Computed substitution series for a 66-residue minibinder against an NTF2 family protein

The target was a nuclear transport factor 2 (NTF2) family protein from an unclassified Novosphingobium; the sequence used may be a single domain of it. Proteins of this family typically fold into a cone, with a curved sheet and packed helices around a pocket.

Target sequence: MQDAYEIQQVINTYSQAASIGDWDRAVGTYLPDGVWAIPHLGMTLDGAEAIRAALVQFMDTMDYVLQLNTPALVTVTGDTARATSSIRESGKTKGKLQAFEYLGMYEDELVRTAQGWRFSERVFRGIGTSHFPMESGEAH

The site combined a greasy surface with a more polar edge. Its helices contributed L41, A50, A53, A54, Q57, F58 and T61, and its strands W36, I38, G42, M43, T44, L45, D46, T93, Q98, F100, Y102 and H131. The loop residues M62, K96 and L97 completed it. Hydrophobic side chains dominated, while K96, Q98 and H131 offered charge or polarity.

The binder was a minibinder with three helices.

Starting binder sequence: MSERERRMERVVRRKTRAVLNNIPQDIEDDDPLPNFVIAYFVANYGDILTREQIKAIVMEVLNELR

Predicted structure:
Amino acid sequence: MQDAYEIQQVINTYSQAASIGDWDRAVGTYLPDGVWAIPHLGMTLDGAEAIRAALVQFMDTMDYVLQLNTPALVTVTGDTARATSSIRESGKTKGKLQAFEYLGMYEDELVRTAQGWRFSERVFRGIGTSHFPMESGEAH
Amino acid sequence: MSERERRMERVVRRKTRAVLNNIPQDIEDDDPLPNFVIAYFVANYGDILTREQIKAIVMEVLNELR
């Protein structure tokens, strides 16, 4: 279905843009009043500007972050949609020879706008984390 | 320090404890989670508390839980 494909592209756009530090593009996947919620931490970021600020502050502590998402399960109802996908996020903190990995699920709500589908809400539910050594620049 | 700042410090400390209380005690000061907690509070309360004040609170809580 065309709507489900477009919604998957919004999810892919966020993941790729966030991974390369294109915050305008990453945050542009949200409505201006979109919400990023992390219930198990009791945290909610209300609005695209708050989301951008948190991402910039956090990513400034990282050498890199790479976010990979699965295909989403999408249900479209008129001009609204829900999507669920899994993510694997790997990164490395500046100044450490240690990487991390976060595993989780996104539960997304989207609305159709004149510019396409946009997140009204993303809810992140963490599954697990791990840490492992990361050798600088070599595959040993 | 103003009363508004003192109230916000208490809020940040309480929320940080709630987040970190269920985390393994081997978590390091510069782990991604404490860094994200700092980023979250700066985004929401940076007009009241400085980044350095927020970081200090988060690090105090992290040390208390070890």

In this first baseline, helix 2 of the binder lay along the greasy surface. Binder F36 sat among target W36, I38, M43 and F58, and binder P32 met target F58, M62 and F100. The acidic loop before that helix faced target K96 and H131. All structures and outcomes below are computational predictions, and no effect has been checked at the bench.

The first mutant carried V19S in helix 1 and L33M and F36L in helix 2. Binder V19 and L33 had both rested on target L41, L33 also forming a backbone hydrogen bond to target Y102, and F36 had filled the aromatic and aliphatic patch described above. Owing to V19S, L33M and F36L, the complex was predicted to weaken plainly, and the baseline was kept. S19 still touched target L41 and hydrogen-bonded to its backbone, and M33 lay against target L41 and Y102. L36, however, kept only target I38 and F58, and the salt bridges from binder E28 and D30 to target K96 were lost. The loss of an aromatic ring at position 36 probably contributed, though the three effects cannot be separated.

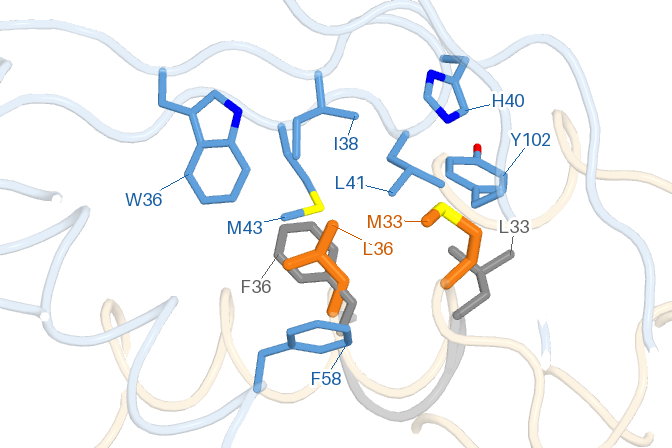
Close-up of L33M and F36L, with the old side chains in gray, the new ones in orange, and target residues including L41, M43, F58 and Y102 in blue. Each close-up shows one of several predicted models, with close polar atoms joined by dashes; the text goes by what most predictions agree on, which may be fewer bonds.

The next mutant combined D31S in the loop with A39V and Y40L in helix 2. Binder D31 had hydrogen-bonded to target H131, and A39 had fitted against target Q57 and F58. Y40 had covered target M43 and L45 while hydrogen-bonding to the backbone of target T44. The D31S, A39V and Y40L change was predicted to hurt binding severely, so the baseline stood. The model gave no reliable placement for the new side chains, so their contacts could not be read. Serine lacks the charge of aspartate and leucine the hydroxyl of tyrosine, which may have mattered, but no single substitution can be blamed.

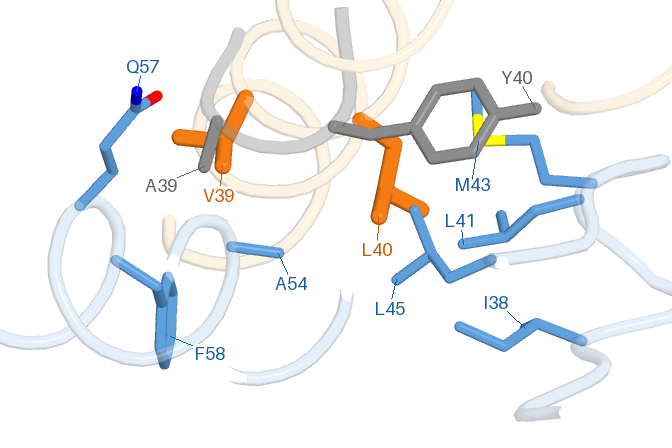
Close-up of A39V and Y40L, with target residues including M43, L45, Q57 and F58.

A further mutant brought together V11Y in helix 1 and N35Q and N44Q in helix 2. Binder V11 had made no lasting contact with the target, N35 had packed against target F58 and T61, and N44 had only grazed target T44 and L45. The V11Y, N35Q and N44Q variant bound the target better, probably, and all three substitutions passed into the baseline. Y11 remained clear of the target, Q35 kept target F58 but not T61, and Q44 came lightly near target A50 as well. Elsewhere, binder K15 gained a hydrogen bond to the backbone of target G42, R51 gained one to target Q57, and D31 exchanged its bond to target H131 for a salt bridge with target K96. These added polar contacts may account for the gain, which cannot be assigned to one substitution.

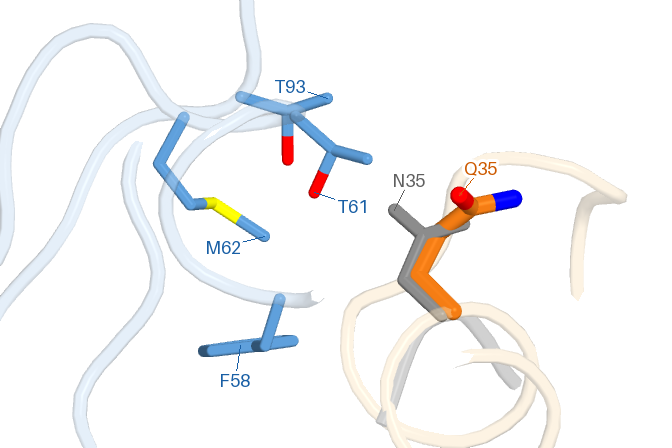
Close-up of N35Q, with target residues F58, T61, M62 and T93.

M8D and T16R in helix 1 were then joined with E64R in helix 3. None of the three original residues had a steady target contact. Owing to M8D, T16R and E64R, the complex was predicted to weaken greatly, and the baseline was unchanged. The new residues did not reach the target either. Binder P24 moved onto target L41 and M43 and D30 onto target H131, but the K15 hydrogen bond, the contact of V19 with target L41 and the salt bridge of E28 with target K96 all disappeared. The altered charges may have disturbed the binder itself; the contacts alone do not explain so large a drop.

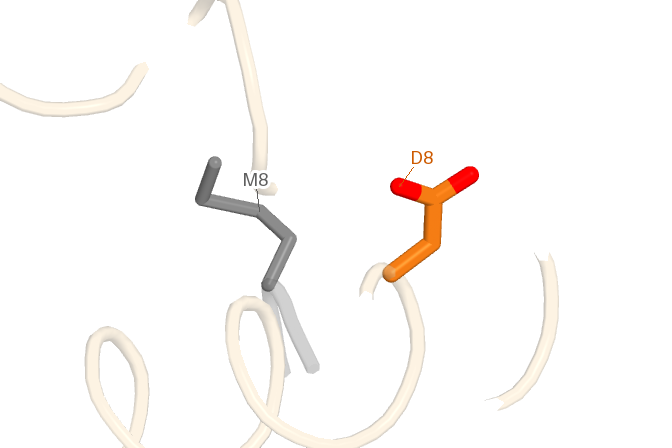
Close-up of M8D, with the old binder laid onto the new pose and no target residue close enough to be drawn.

Another mutant held P32I, F36Y and V42Q, all in helix 2. Binder P32 had touched target F58 and F100, F36 had packed among target W36, I38, M43 and F58, and V42 had lain against target Q57. The P32I, F36Y and V42Q change was predicted to hurt binding, and the baseline stayed. I32 gained contacts, reaching target F58, M62, F100, T129 and H131 and adding a backbone hydrogen bond to H131. Y36 hydrogen-bonded to target E89 and met target L41 and Y102, but left target W36 and M43; Q42 still touched target Q57. The K15 hydrogen bond and the salt bridges of binder E28 and D31 with target K96 were lost. Placing a polar hydroxyl in a greasy patch may have been one cost, though the substitutions were not tested apart.

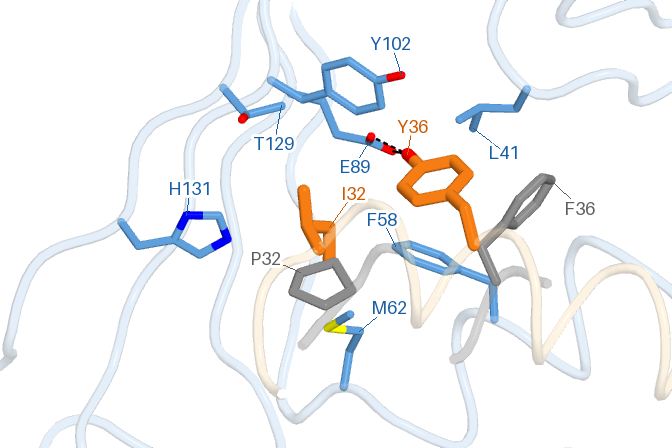
Close-up of P32I and F36Y, with target residues including F58, E89, Y102, T129 and H131.

Q35N in helix 2 was paired with R51E in helix 3. Binder Q35 had packed against target F58, and R51 had hydrogen-bonded to target Q57. The Q35N and R51E variant bound the target better, probably, and became the baseline. N35, the starting residue restored, regained target T61 alongside F58, and E51 also hydrogen-bonded to target Q57. Binder D30 now met target Q98, and D31 hydrogen-bonded to target Y102 and H131, while the salt bridges from E28, D30 and D31 to target K96 were gone. A neutral, polar glutamine can pair with either charge, which fits the preserved contact at position 51 but does not explain the improvement.

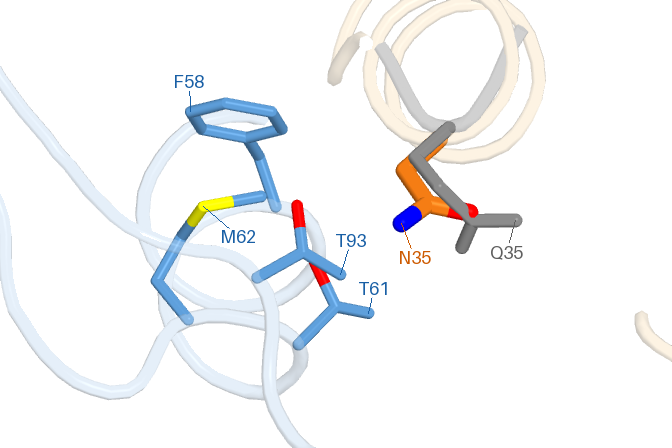
Close-up of Q35N, with target residues F58, T61, M62 and T93.

E28L, in the loop, was made alone. Binder E28 had come only marginally near target Q98 and H131. Owing to E28L, the complex was predicted to strengthen, and the substitution was carried forward. L28 had no lasting contact of its own, but neighboring binder D29 gained a backbone hydrogen bond to target K96. Removing one negative charge from a run of four acidic residues may have eased repulsion within the loop; the contacts offer little further explanation.

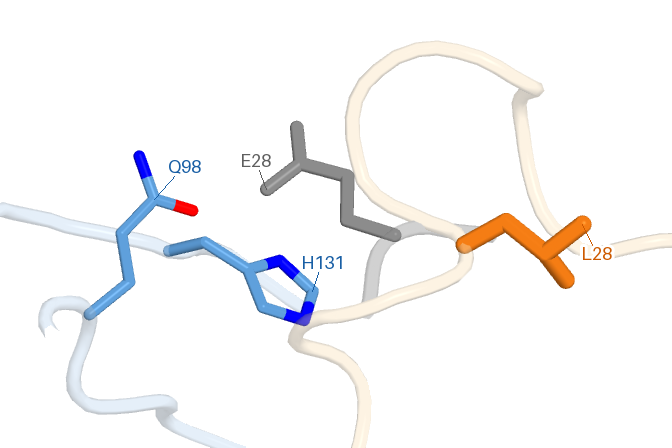
Close-up of E28L, with target residues Q98 and H131.

T16R was next examined by itself. Binder T16 sat in helix 1, away from the target. The T16R change was predicted to hurt binding, and the baseline held. R16 did not touch the target, yet contacts shifted elsewhere: binder V19 left target L41, I27 left target H131, and D29 lost its bond to target K96, while D31 gained a hydrogen bond to target T93 and contact with K96. Binder helix 1 is already rich in positive charge near this position, so another arginine may have added repulsion.

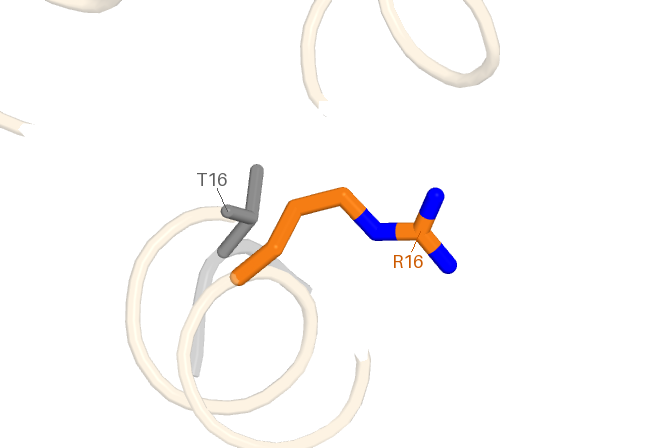
Close-up of T16R, with the old binder laid onto the new pose and no target residue close enough to be drawn.

T16R was also combined with E64R in helix 3, where E64 likewise had no steady target contact. The T16R and E64R variant bound the target much worse, probably, and was not adopted. Neither arginine reached the target, and the whole pose shifted. The same V19, I27 and D29 contacts were lost as with T16R alone, although D31 now formed a salt bridge with target K96. Since T16R by itself was predicted to do less damage, reversing the charge at position 64 probably added to the harm.

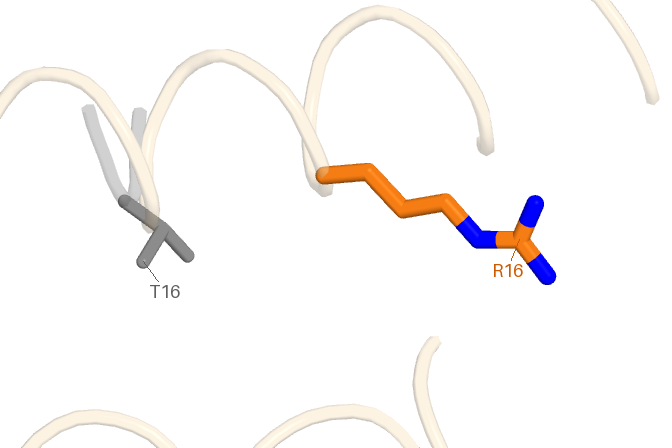
Close-up of T16R in the mutant that also carried E64R, with the old binder laid onto the new pose and no target residue close enough to be drawn.

The following mutant paired T16R with D31E in the loop. Binder D31 had hydrogen-bonded to target Y102 and H131 and packed against H131, while T16 had been free of the target. Owing to T16R and D31E, the complex was predicted to weaken greatly, leaving the baseline in place. No trustworthy arrangement emerged for either new residue. The added positive charge in helix 1 may have contributed, but this pair does not show what D31E did.

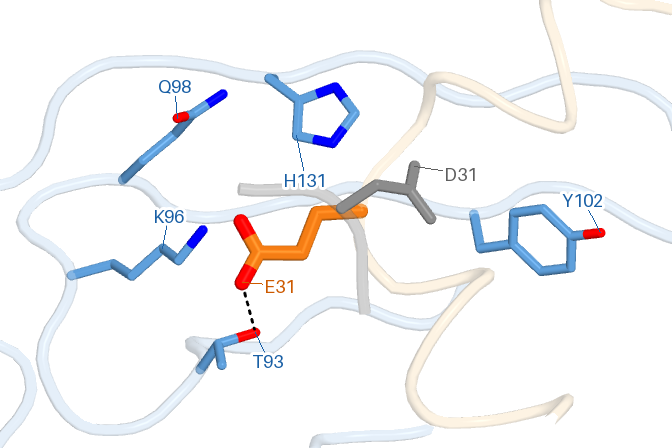
Close-up of D31E in the mutant that also carried T16R, with target residues including K96, Y102 and H131.

D30E in the loop was combined with N35L in helix 2. Binder D30 had packed against target Q98, and N35 against target F58 and T61. The D30E and N35L change was predicted to hurt binding, and the baseline was retained. E30 turned to target H131, packing and hydrogen-bonding there, while L35 touched target F58, M62 and T93 but not T61. Binder V19, I27 and D29 again lost their target contacts. Leucine lacks the polarity of asparagine, which may have suited position 35 less well, but D30E could equally be responsible.

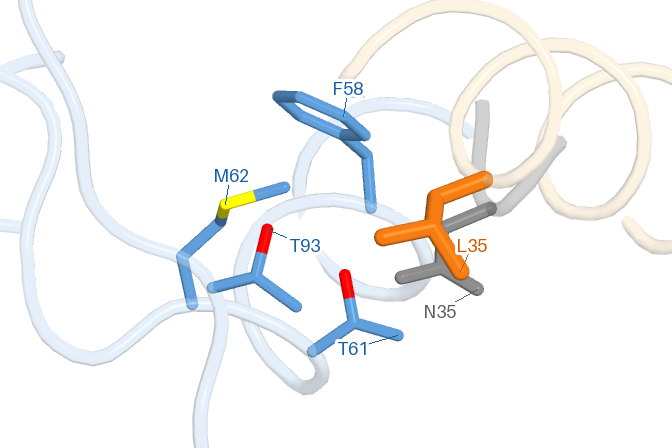
Close-up of N35L, with target residues F58, T61, M62 and T93.

V12L altered a helix 1 residue that had no steady contact with the target. The V12L variant bound the target about equally, probably, and the baseline was not replaced. L12 also stayed off the target. Binder K15 gained a hydrogen bond to the backbone of target L41, while A43 lost its contact with target A53. Valine and leucine are both hydrophobic and similar in size, consistent with the small effect.

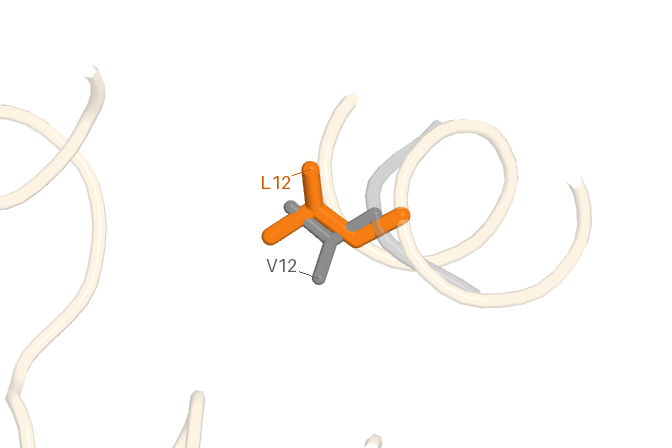
Close-up of V12L, with no target residue close enough to be drawn.

D31E was then made alone, in a baseline where D31 hydrogen-bonded to target Y102 and H131. Owing to D31E, the complex was predicted to weaken, and aspartate was kept. E31 retained only a backbone hydrogen bond to target H131. Binder V19, I27 and D29 lost their contacts, while I23 moved onto target L41, D30 onto target H131, and Y40 hydrogen-bonded to the backbone of target T44. The charge was unchanged, so the greater length of glutamate was the likelier problem.

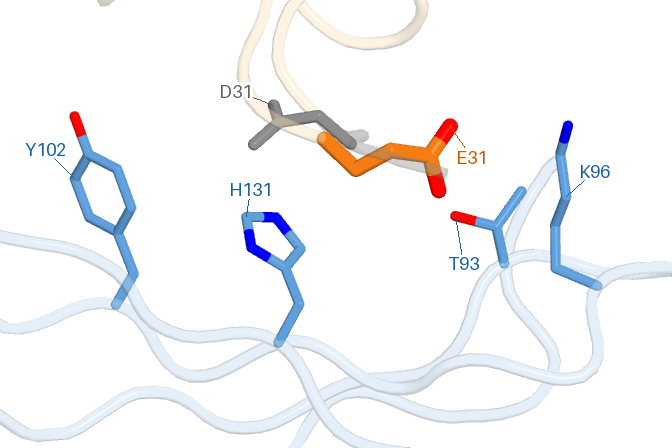
Close-up of D31E made alone, with target residues T93, K96, Y102 and H131.

I27R in the loop accompanied A39L in helix 2. Binder I27 had packed on target H131, and A39 had nestled against target A54, Q57 and F58. The I27R and A39L change was predicted to hurt binding severely, and neither substitution was kept. The model placed neither new side chain with confidence. Leucine is considerably bulkier than alanine and may not have fitted at position 39, but I27R was not separated from it.

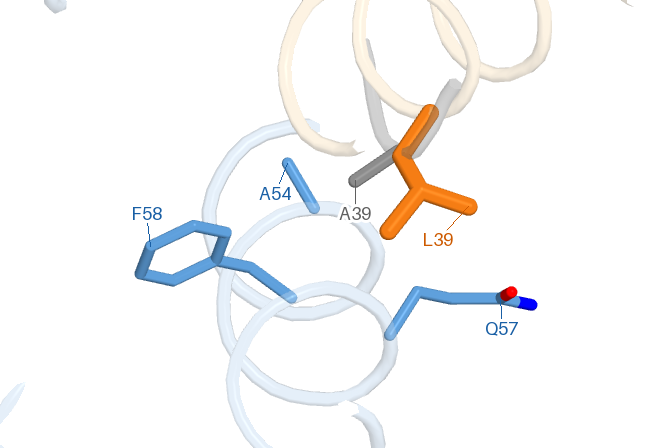
Close-up of A39L, with target residues A54, Q57 and F58.

E51Y, in helix 3, replaced the residue that hydrogen-bonded to target Q57. The E51Y variant bound the target about equally, probably, so the baseline was unchanged. Y51 packed against target Q57 instead. Binder V19, I27 and D29 lost their contacts here too, while I23 met target L41, D30 met target H131, and D31 hydrogen-bonded to target T93. Contact with the ring may have compensated for the lost hydrogen bond.

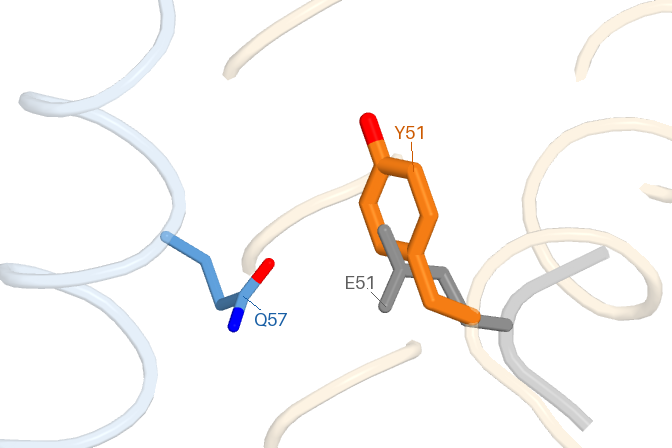
Close-up of E51Y, with target residue Q57.

A milder pair at the same two positions as before the tyrosine test was I27M with A39V. Binder I27 had rested on target H131 and A39 on target A54, Q57 and F58. Owing to I27M and A39V, the complex was predicted to weaken greatly, and the baseline remained. M27 reached target Q98 as well as H131, and V39 kept all three of alanine's contacts. Binder A43, however, lost target A53 and A54, and Q44 lost its hydrogen bond to the backbone of target T44. The extra bulk of valine may have pushed helix 2 outward, although the two substitutions were not separated.

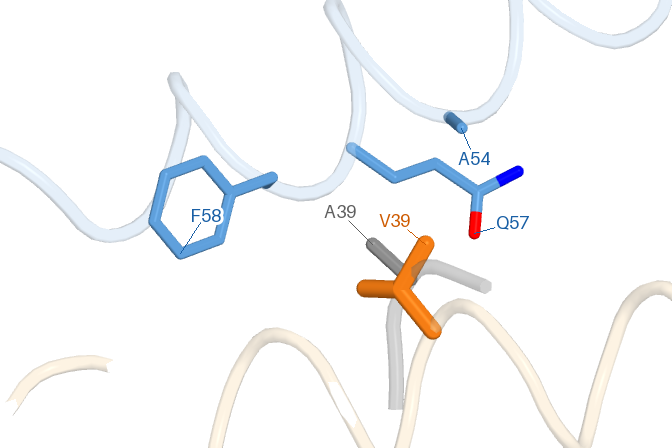
Close-up of A39V, with target residues A54, Q57 and F58.

D31H in the loop was joined with L33I in helix 2. Binder D31 had engaged target Y102 and H131, and L33 had packed on target L41. The D31H and L33I change was predicted to hurt binding severely, and the baseline was kept. Neither new residue had a dependable position. Histidine lacks the negative charge of aspartate, a plausible loss beside target H131, but the share due to L33I is unknown.

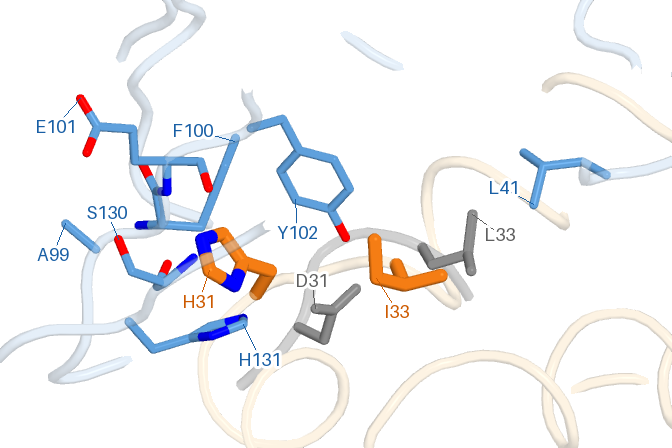
Close-up of D31H and L33I, with the variant laid onto the earlier design's pose and target residues including L41, Y102 and H131.

Y40A in helix 2 was added to T16R and E64R. Binder Y40 had packed on target M43 and L45, while T16 and E64 had been clear of the target. The T16R, Y40A and E64R variant bound the target much worse, probably, and was not adopted. No credible placement was obtained for the new residues. Alanine is far smaller than tyrosine and would cover less surface, but the two arginines had already been predicted to be very damaging without it.

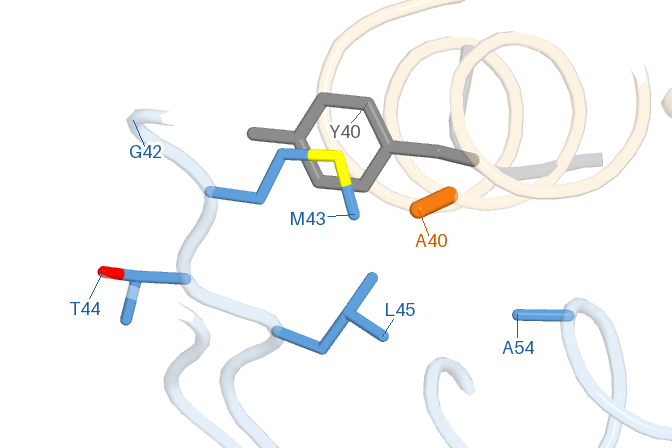
Close-up of Y40A, with target residues G42, M43, T44, L45 and A54.

The overall best design was therefore the baseline established with E28L. It differed from the start by V11Y, E28L, N44Q and R51E, with N35 back to its original identity, and was predicted to bind far better than the starting design.

Final binder sequence: MSERERRMERYVRRKTRAVLNNIPQDILDDDPLPNFVIAYFVAQYGDILTEEQIKAIVMEVLNELR

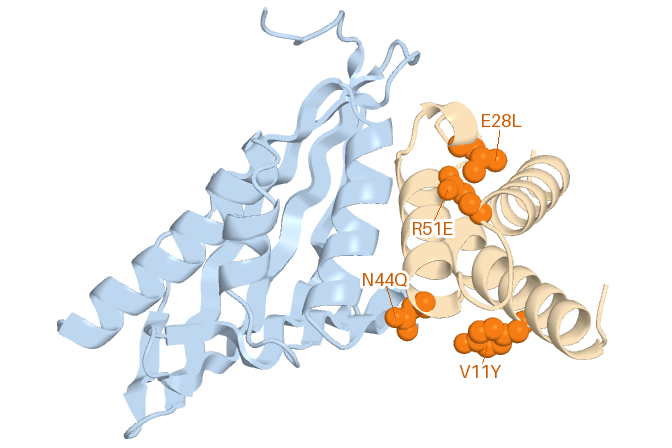
The whole final complex, with the target in pale blue, the binder in pale orange, and the side chains that differ from the start as orange spheres.

The predictions favored a binder whose helix 2 presents a mostly hydrophobic face to this target. F36 met target W36, I38, M43 and F58, L33 met target L41, and Y40 covered target M43 and L45; every replacement at these positions fell in a weakened mutant, though never alone. Small alanines at 39 and 43 lay close to target A54, and both larger residues tried at 39 accompanied severe predicted losses, again in combination. Asparagine at 35 suited target F58 and T61, but glutamine there also appeared in an improved mutant, so the preference is tentative.

In the loop, D31 was the clearest requirement: even glutamate, tested alone, was predicted to be worse. Acidity was not useful everywhere, since leucine was favored over glutamate at 28. Position 51 was tolerant, with glutamate and tyrosine predicted to be about equal beside target Q57. Away from the interface, added arginine at 16 is best avoided, and charge reversal at 64 probably is too. Finally, the loss of the V19, I27 and D29 contacts accompanied both weakened and unchanged mutants, so a contact list alone should not be taken as a forecast of affinity.